The target was the WD repeat-containing and planar cell polarity effector protein fritz homolog from Euteleosteomorpha, possibly a single domain of it.

Target sequence: ALSGGQLGPGELLQQRLRCGQVDQALGILGAMEWSTMGTECYRALTSVTDYLLRLELDQTREAQLEAALGVFYVPPRPLSDSVVLEYRGPISKYARRFFHHLLRHQRFEKAFLLAVDIGARDLFMV

Starting antibody Fv, numbered sequentially along each chain: VH: EVQLQQSGAELVKPGSSVKISCKTSGDTFTDYDMNWVKQSHGKSLEWIGNIFPEFGFTRYNQKFKGKATLTVDKSSSTAYIQLNSLTSEDSAVYYCARALKVRSLFGSQPFLYWGQGTTLTVSS VL: DIVMTQSPASLSASVGDTVTITCRASEFVLYGLTWYQQKQGGSPQLLVYAASNLADAVPSRFSGSGSGTQFSLKINRLQPEDFGTYYCQHSYSDGAAFGGGTKLEIK

A model of the two together, with the target as the first chain:
């Protein structure tokens, strides 16, 4: 990593995640630019969400998953149409895993809000 | 444009109860959380709780459980806060506030629309 | 419960000054930080949301920054109408919390 330059943000994020430093990994994710590094942003987002989804859900991890997915679903600055079109499908698979975790932990209001946010009305077919 | 109109000032005795109203015009009442905020004289804002009118979901700041009860009347687009067992500590300005967007799991829900405030004075 | 710690509690400044108000969250909130302005006798008004987005009609001399747990509101070239009290807030699916406020007074 030191030969030839400094770690890129994606590599640094993975390093933080391997050390269990999820909040620091989320900070890096939030600072990354989708317009120029879309693939790296996607890999970073899915790495953080997958890491958290492999663990037992608790209040802290629930908040961390909300923050991670929010980088895509409710970004502080709008993502371009091309970024949304390319990554919405693949990212929704992680959001649907989160939905099922919320249901297992009886977090029904949050599960409902998640389904609405990601446009997955089939999860609440009435 | 969304407008929130609150009921007028209240002067009440300790031990009594009061009900403050907040009438909404200009948007779909049932799609947005209605929040209630307390501002003690010269002090910070305290979030009391919210209600989601469509399904009646309520959340309360633990400090206000048992003190405050939030309700809605969908037919009149009006939200209410009832405050019980009043003491001088309850004297404050009470605001209703509407979120900027429909309730979402992600991100903050900033309060864009605020009522004018209702001054409650609890005095023996 | 999330605690929002705001500083300073009060600030005296002159028209034309640049001032900065800070807010720290007790838990990670990434971008979930809102700023409100409350003028004497009025209701709070939305100023900045999602840490850095200016609400409609807010002058560009206001700017918000920060992420995670550390946030700032900066006011350049302070104007007479900017005096009042400023509050940070985090609103999330389980609740909301306000900072203690910063009273900005004319010197």
């Amino acid at each position: 990593a030191l030969s030839g330059g400094q770690l890129g943000p994606g590599e640094l994020l993975q390093q933080r995640l391997r050390c269990g430093q999820v909040d620091q990994a989320l900070g890096i994710l939030g600072a990354m630019e989708w317009s120029t590094m879309g693939t790296e942003c996607y890999r970073a987002l899915t790495s953080v969400t997958d890491y958290l989804l492999r663990l037992e859900l608790d209040q802290t991890r629930e908040a961390q998953l909300e923050a991670a997915l929010g980088v895509f679903y409710v970004p502080p600055r709008p993502l371009s149409d091309s970024v949304v079109l390319e990554y919405r499908g693949p990212i929704s698979k992680y959001a649907r895993r989160f939905f099922h975790h919320l249901l297992r932990h009886q977090r029904f209001e949050k599960a409902f809000l998640l389904a609405v946010d990601i446009g997955a009305r089939d999860l609440f077919m009435v | 444009e969304v407008q929130l109109q609150q009921s007028g000032a209240e002067l009440v005795k300790p031990g009594s109860s009061v009900k403050i109203s907040c009438k909404t015009s200009g948007d779909t009442f049932t799609d947005y959380d209605m929040n209630w905020v307390k501002q003690s004289h010269g002090k910070s804002l305290e979030w009391i709780g919210n209600i989601f009118p469509e399904f009646g979901f309520t959340r309360y700041n633990q400090k206000f459980k048992g003190k405050a009860t939030l309700t809605v009347d969908k037919s009149s687009s009006t939200a209410y806060i009832q405050l019980n067992s009043l003491t001088s500590e309850d004297s404050a300005v009470y605001y209703c506030a509407r979120a900027l967007k429909v309730r979402s799991l992600f991100g903050s829900q900033p309060f864009l629309y605020w009522g004018q405030g209702t001054t409650l004075t609890v005095s023996s | 419960d999330i605690v929002m710690t705001q500083s300073p509690a009060s600030l005296s400044a002159s028209v034309g000054d640049t001032v900065t108000i800070t807010c720290r969250a007790s838990e990670f909130v990434l971008y979930g930080l809102t700023w409100y302005q409350q003028k004497q006798g009025g209701s709070p008004q939305l100023l900045v949301y999602a840490a850095s987005n200016l609400a409609d009609a807010v002058p560009s001399r206001f700017s918000g920054s920060g992420s995670g747990t550390q946030f700032s509101l900066k006011i350049n070239r302070l104007q007479p109408e900017d005096f009042g009290t400023y509050y940070c807030q985090h609103s999330y699916s389980d609740g909301a919390a306000f900072g203690g406020g910063t009273k900005l007074e004319i010197k």

All structures and effects on binding described here were computed predictions, plausible at best and not measured.

Heavy-chain L105D with light-chain L30T was predicted to diminish binding sharply. In the parent, here the starting design, heavy-chain L105 in CDR-H3 lay against target E66, K110, L113 and L114, and its backbone hydrogen-bonded to D117. Light-chain L30 in CDR-L1 only grazed the target. The variant could not be placed reliably and was dropped. Burying a carboxylate among leucines and near two acidic residues was the likely problem, although the edits were not separated.

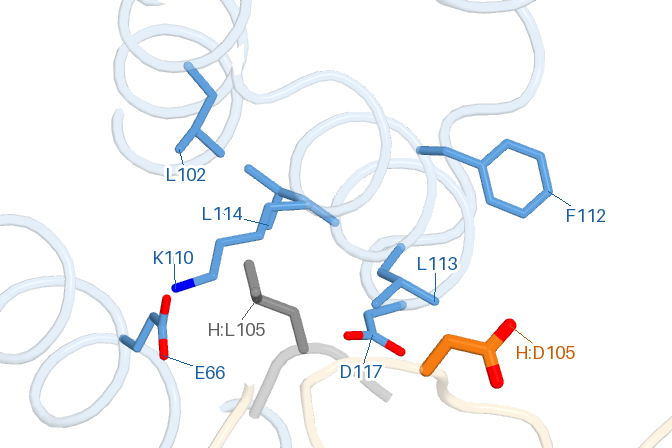
Heavy-chain L105D laid onto the parent's pose, with the old side chain in gray, the new one in orange, and target residues including E66, L113, L114 and D117 in blue. Only one of the repeated predictions is pictured each time, with dashes for its possible hydrogen bonds; the text counts only contacts that most of the models share.

Heavy-chain L105N with light-chain S93G was also a far poorer predicted binder, again without a dependable pose. Glycine removed the side chain through which light-chain S93, in CDR-L3, had hydrogen-bonded to target K110. Asparagine is neutral but polar, so the result suggested that heavy-chain position 105 needed a hydrophobic side chain, and that avoiding charge was not enough. The parent was retained.

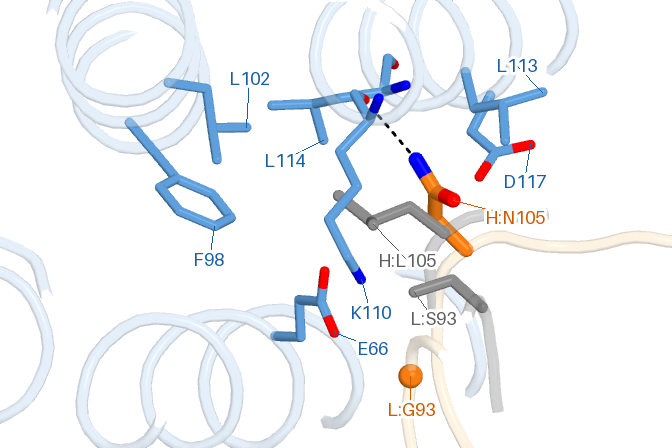
Heavy-chain L105N and light-chain S93G, with target E66, K110, L113, L114 and D117.

Heavy-chain R59Y with light-chain N53S left predicted affinity about the same. In CDR-H2, heavy-chain R59 had formed a salt bridge with target E109, and the tyrosine rested against that glutamate instead. Light-chain position 53, in CDR-L2, only brushed target P76 with either residue. The salt bridge thus seemed replaceable, but neither edit was adopted.

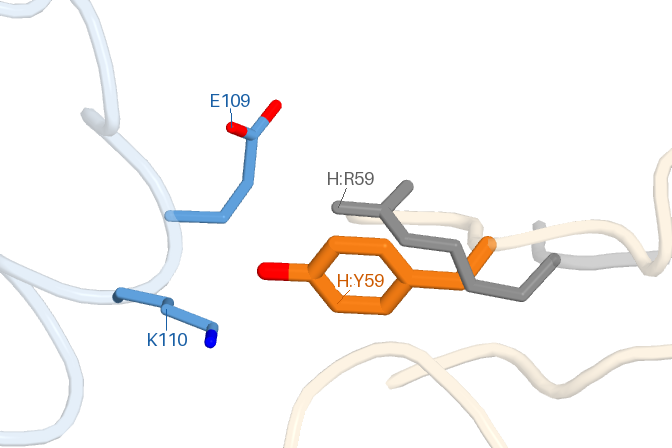
Heavy-chain R59Y beside target E109 and K110.

Heavy-chain F106L with light-chain Y31F came out ahead in the prediction and became the parent. Heavy-chain F106 had touched target E66, L69, G70, Y73, V74, L114 and D117. Leucine gave up G70 and V74, kept the rest, and added a backbone hydrogen bond to D117, while heavy-chain S104 lost its own bond to that aspartate. Light-chain F31 stayed against target G30 and P76, without the hydroxyl that had bonded to the G30 backbone. The smaller, still hydrophobic leucine may have let CDR-H3 settle better against the target's helices, though either edit could have contributed.

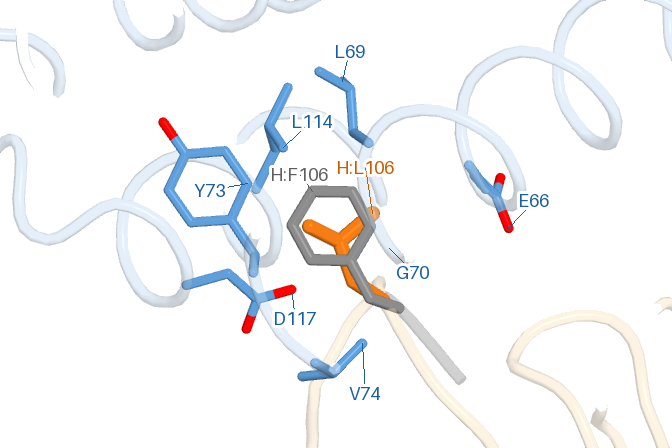
Heavy-chain F106L among target E66, L69, Y73, L114 and D117.

Heavy-chain S104T with light-chain F31Y was computed to be roughly neutral, and the parent stood. Threonine rested on target D117, which the serine had only skimmed, and the tyrosine restored the hydrogen bond to the target G30 backbone. Unless the two effects cancelled, that bond was worth little, perhaps because a hydroxyl can bond equally well to water.

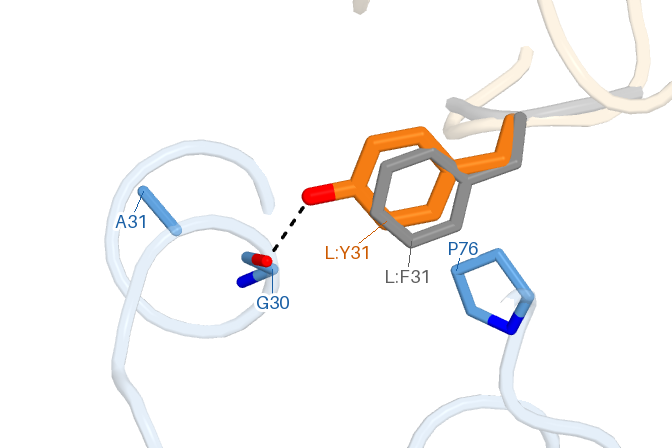
Light-chain F31Y near target G30, A31 and P76.

Heavy-chain L105E with light-chain F28V was expected to reduce affinity greatly and was discarded. No trustworthy pose emerged. Valine removed the ring that light-chain F28 had laid on target D23 and L26, while glutamate put a charge into the leucine's largely hydrophobic site. Aspartate, asparagine and glutamate at heavy-chain position 105 had now given the same result with different partner edits, which pointed to the lost leucine as the common cause.

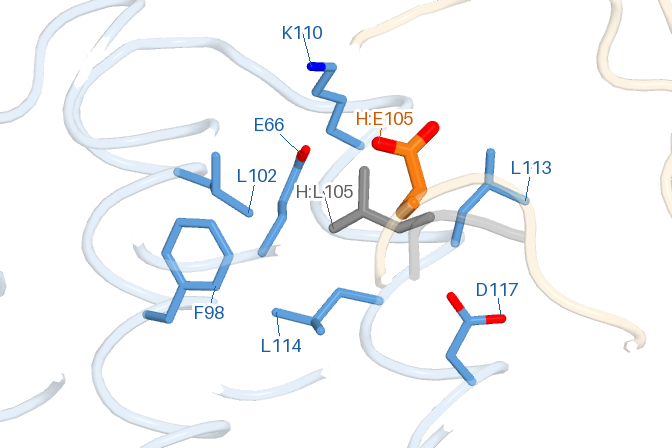
Heavy-chain L105E with target E66, K110, L113, L114 and D117.

Heavy-chain K101G with heavy-chain R103E fell far behind in the prediction and was not kept. Neither residue at heavy-chain position 101 made a lasting target contact. Heavy-chain R103 had formed a salt bridge with target E109 and leaned on L113, whereas the glutamate made only glancing contact with L113 and D117. Heavy-chain F57 also came off E109, although heavy-chain S104 regained its bond to D117. An acid between target E109 and D117 was probably repelled, and glycine may have loosened CDR-H3.

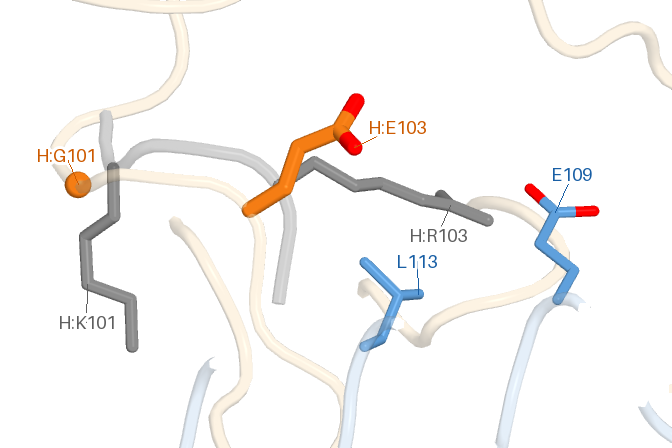
Heavy-chain R103E and K101G, with target E109 and L113.

Light-chain G32Y with light-chain N53E was predicted to boost binding, and both edits were carried forward. Glycine had made no stable contact, but the tyrosine reached target A67, whose small side chain leaves room for a ring. Light-chain N53, which in this parent hydrogen-bonded to the target P76 backbone, gave way to a glutamate that lay along R77 and formed a salt bridge with it. Heavy-chain F52 and F57 also gained contact with target L113, and light-chain Y92 with A63. Added packing and complementary charge were both plausible sources of the gain.

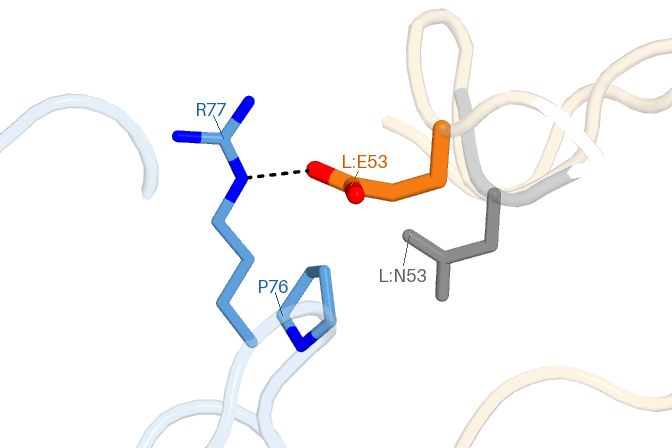
Light-chain N53E beside target P76 and R77.

Heavy-chain F55I with light-chain D94Q was computed to be unfavorable, so the parent remained. Isoleucine still touched target F112, as the phenylalanine had. Light-chain D94 had sat close to the like charges of target E62 and E66 but formed salt bridges with R107 and K110, while glutamine merely grazed K110. Contacts of heavy-chain F52 with target L113 and light-chain Y92 with A63 also disappeared. The salt bridges probably outweighed the nearby repulsion, though losing the heavy-chain ring may have mattered too.

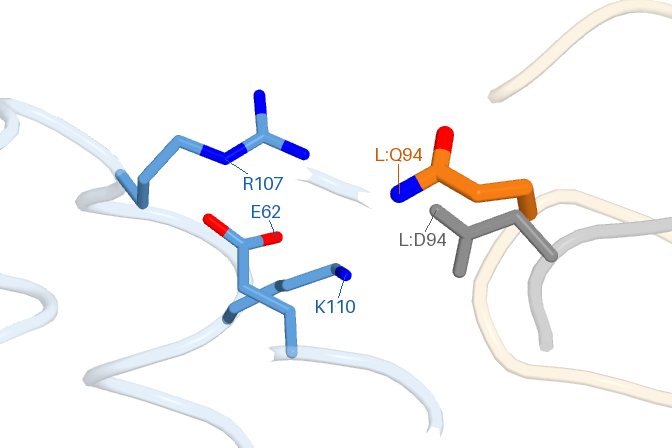
Light-chain D94Q with target E62, R107 and K110.

Heavy-chain L106R with light-chain E53G gave a much poorer predicted binder and was set aside. Arginine formed a salt bridge with target E66 but came close to the positive K110, and it lost the leucine's contacts with L69, Y73, L114 and D117. Heavy-chain R103 came off target L113, and heavy-chain L105 traded K110 and L113 for L69. Glycine also abolished the light-chain salt bridge to target R77. One new ion pair apparently could not repay these combined losses.

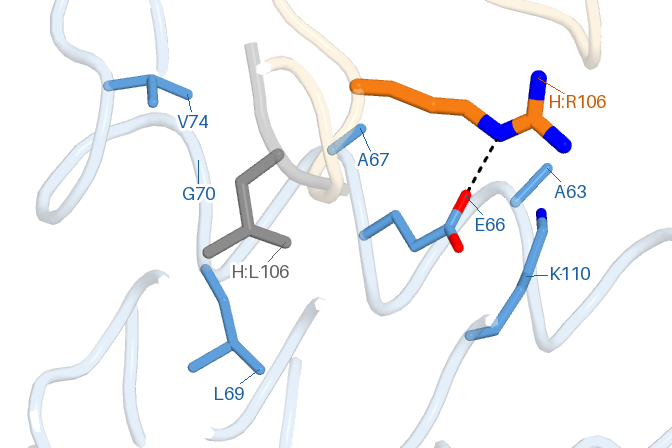
Heavy-chain L106R among target E66, L69, V74 and K110.

Heavy-chain F57L with light-chain E53L was expected to reduce affinity severely, and neither edit was retained. Heavy-chain F57 had covered target E109, F112 and L113, but the shorter leucine held none of them, and heavy-chain F52 lost L113 as well. Light-chain L53 lay against target P76 and R77 but could not pair with the arginine's charge. Light-chain D94 moved away from target E62 and E66, evidently without offsetting the damage. The missing ring and the missing salt bridge were both likely causes.

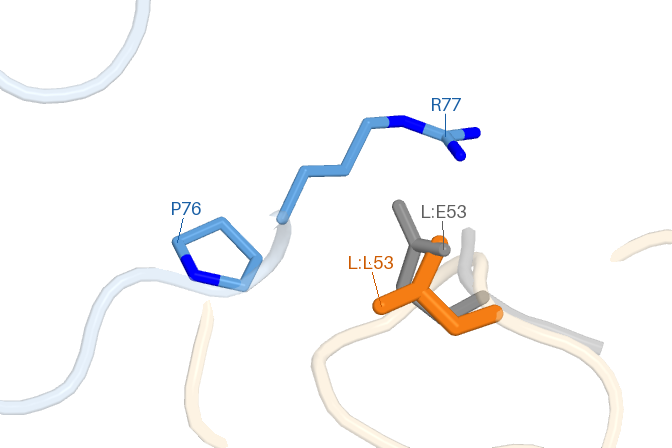
Light-chain E53L next to target P76 and R77.

Heavy-chain R103A with light-chain S93G was computed to be favorable and became the parent. By then, heavy-chain R103 touched only target L113, and light-chain S93 rested on A63, their earlier polar bonds having gone. Alanine just brushed target D117, and glycine skimmed A63 and E66. The contacts did not explain the gain. The result did suggest that the earlier loss with light-chain S93G had come mainly from heavy-chain L105N, and that heavy-chain position 103 did not need a positive charge.

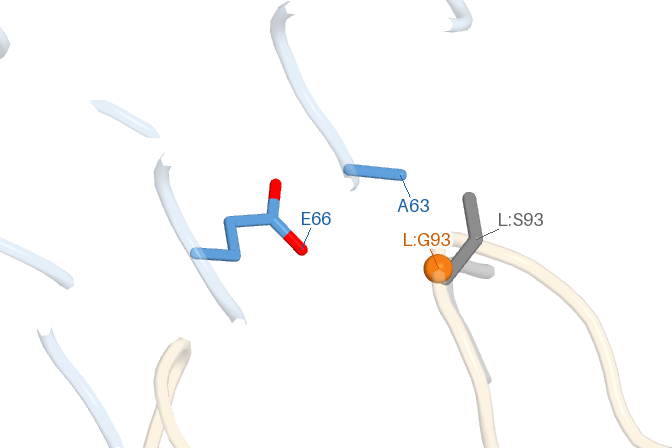
Light-chain S93G near target A63 and E66.

Heavy-chain L105F with light-chain G93D came out behind in the prediction and was dropped. Phenylalanine kept the backbone bond to target D117 and added L69, Y73 and V74 while losing K110. However, neighboring heavy-chain L106 gave up L69 and Y73 for V74, and heavy-chain S104 lost its bond to D117. Light-chain Y92 gained target A67, but light-chain D93 found no stable partner. The larger ring seemed to take over its neighbor's space, and the aspartate may have been unwelcome near target E66.

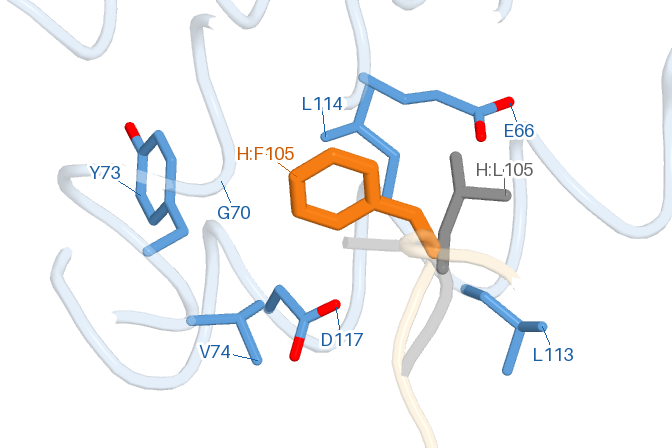
Heavy-chain L105F among target E66, Y73, V74, L113, L114 and D117.

Heavy-chain F52Y and S104P, together with light-chain F31Y and G95H, were expected to enhance affinity, and all four were kept. Proline exchanged the serine's hydrogen bond to target D117 for packing against L113, V116 and D117, and may have stiffened CDR-H3. Heavy-chain Y52 stayed on target L113, light-chain Y31 stayed on G30 and P76, and light-chain H95, like the glycine, had no lasting contact. Heavy-chain F55 shifted from target F112 to V116 and F124, and heavy-chain A103 reached V74. Proline changed the contacts most directly, but its share of the gain was not isolated.

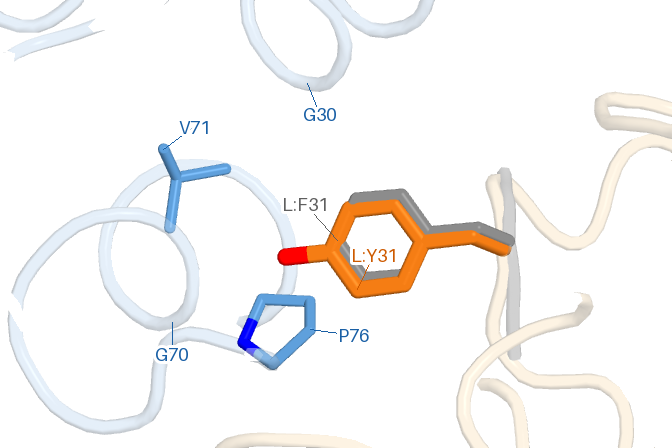
Light-chain F31Y with target G30, G70, V71 and P76.

This variant was the best overall, a far better predicted binder than the start, with a confidently modelled interface. It carried heavy-chain F52Y, R103A, S104P and F106L and light-chain G32Y, N53E, S93G and G95H, with light-chain position 31 back at tyrosine.

Final sequence: VH: EVQLQQSGAELVKPGSSVKISCKTSGDTFTDYDMNWVKQSHGKSLEWIGNIYPEFGFTRYNQKFKGKATLTVDKSSSTAYIQLNSLTSEDSAVYYCARALKVAPLLGSQPFLYWGQGTTLTVSS VL: DIVMTQSPASLSASVGDTVTITCRASEFVLYYLTWYQQKQGGSPQLLVYAASELADAVPSRFSGSGSGTQFSLKINRLQPEDFGTYYCQHSYGDHAAFGGGTKLEIK

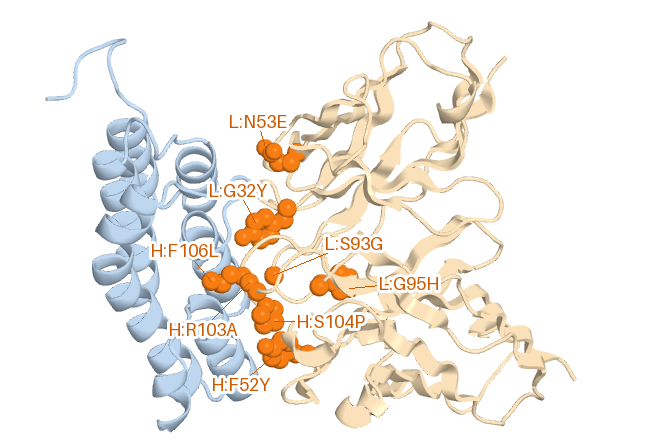
The whole final complex, with the target in pale blue, the binder in pale orange, and side chains that differ from the start as orange spheres.

The predictions favored a hydrophobic CDR-H3 tip, with leucines at heavy-chain 105 and 106 covering target L69, Y73, L113 and L114 and their backbones bonding to D117, preceded by a compact alanine and proline. Around it they favored aromatic rings: heavy-chain 52, 55 and 57 over the target surface from E109 to F124, and light-chain 28, 31, 32 and 92 on target L26, G30, P76, A67 and A63. Acids suited light-chain 53, facing target R77, and light-chain 94, facing R107 and K110. Although always tested alongside other edits, the changes to avoid appeared to be polar or bulkier residues at heavy-chain 105, arginine at heavy-chain 106, acids at heavy-chain 103 or light-chain 93, and removal of the CDR-H2 rings or the light-chain salt bridges.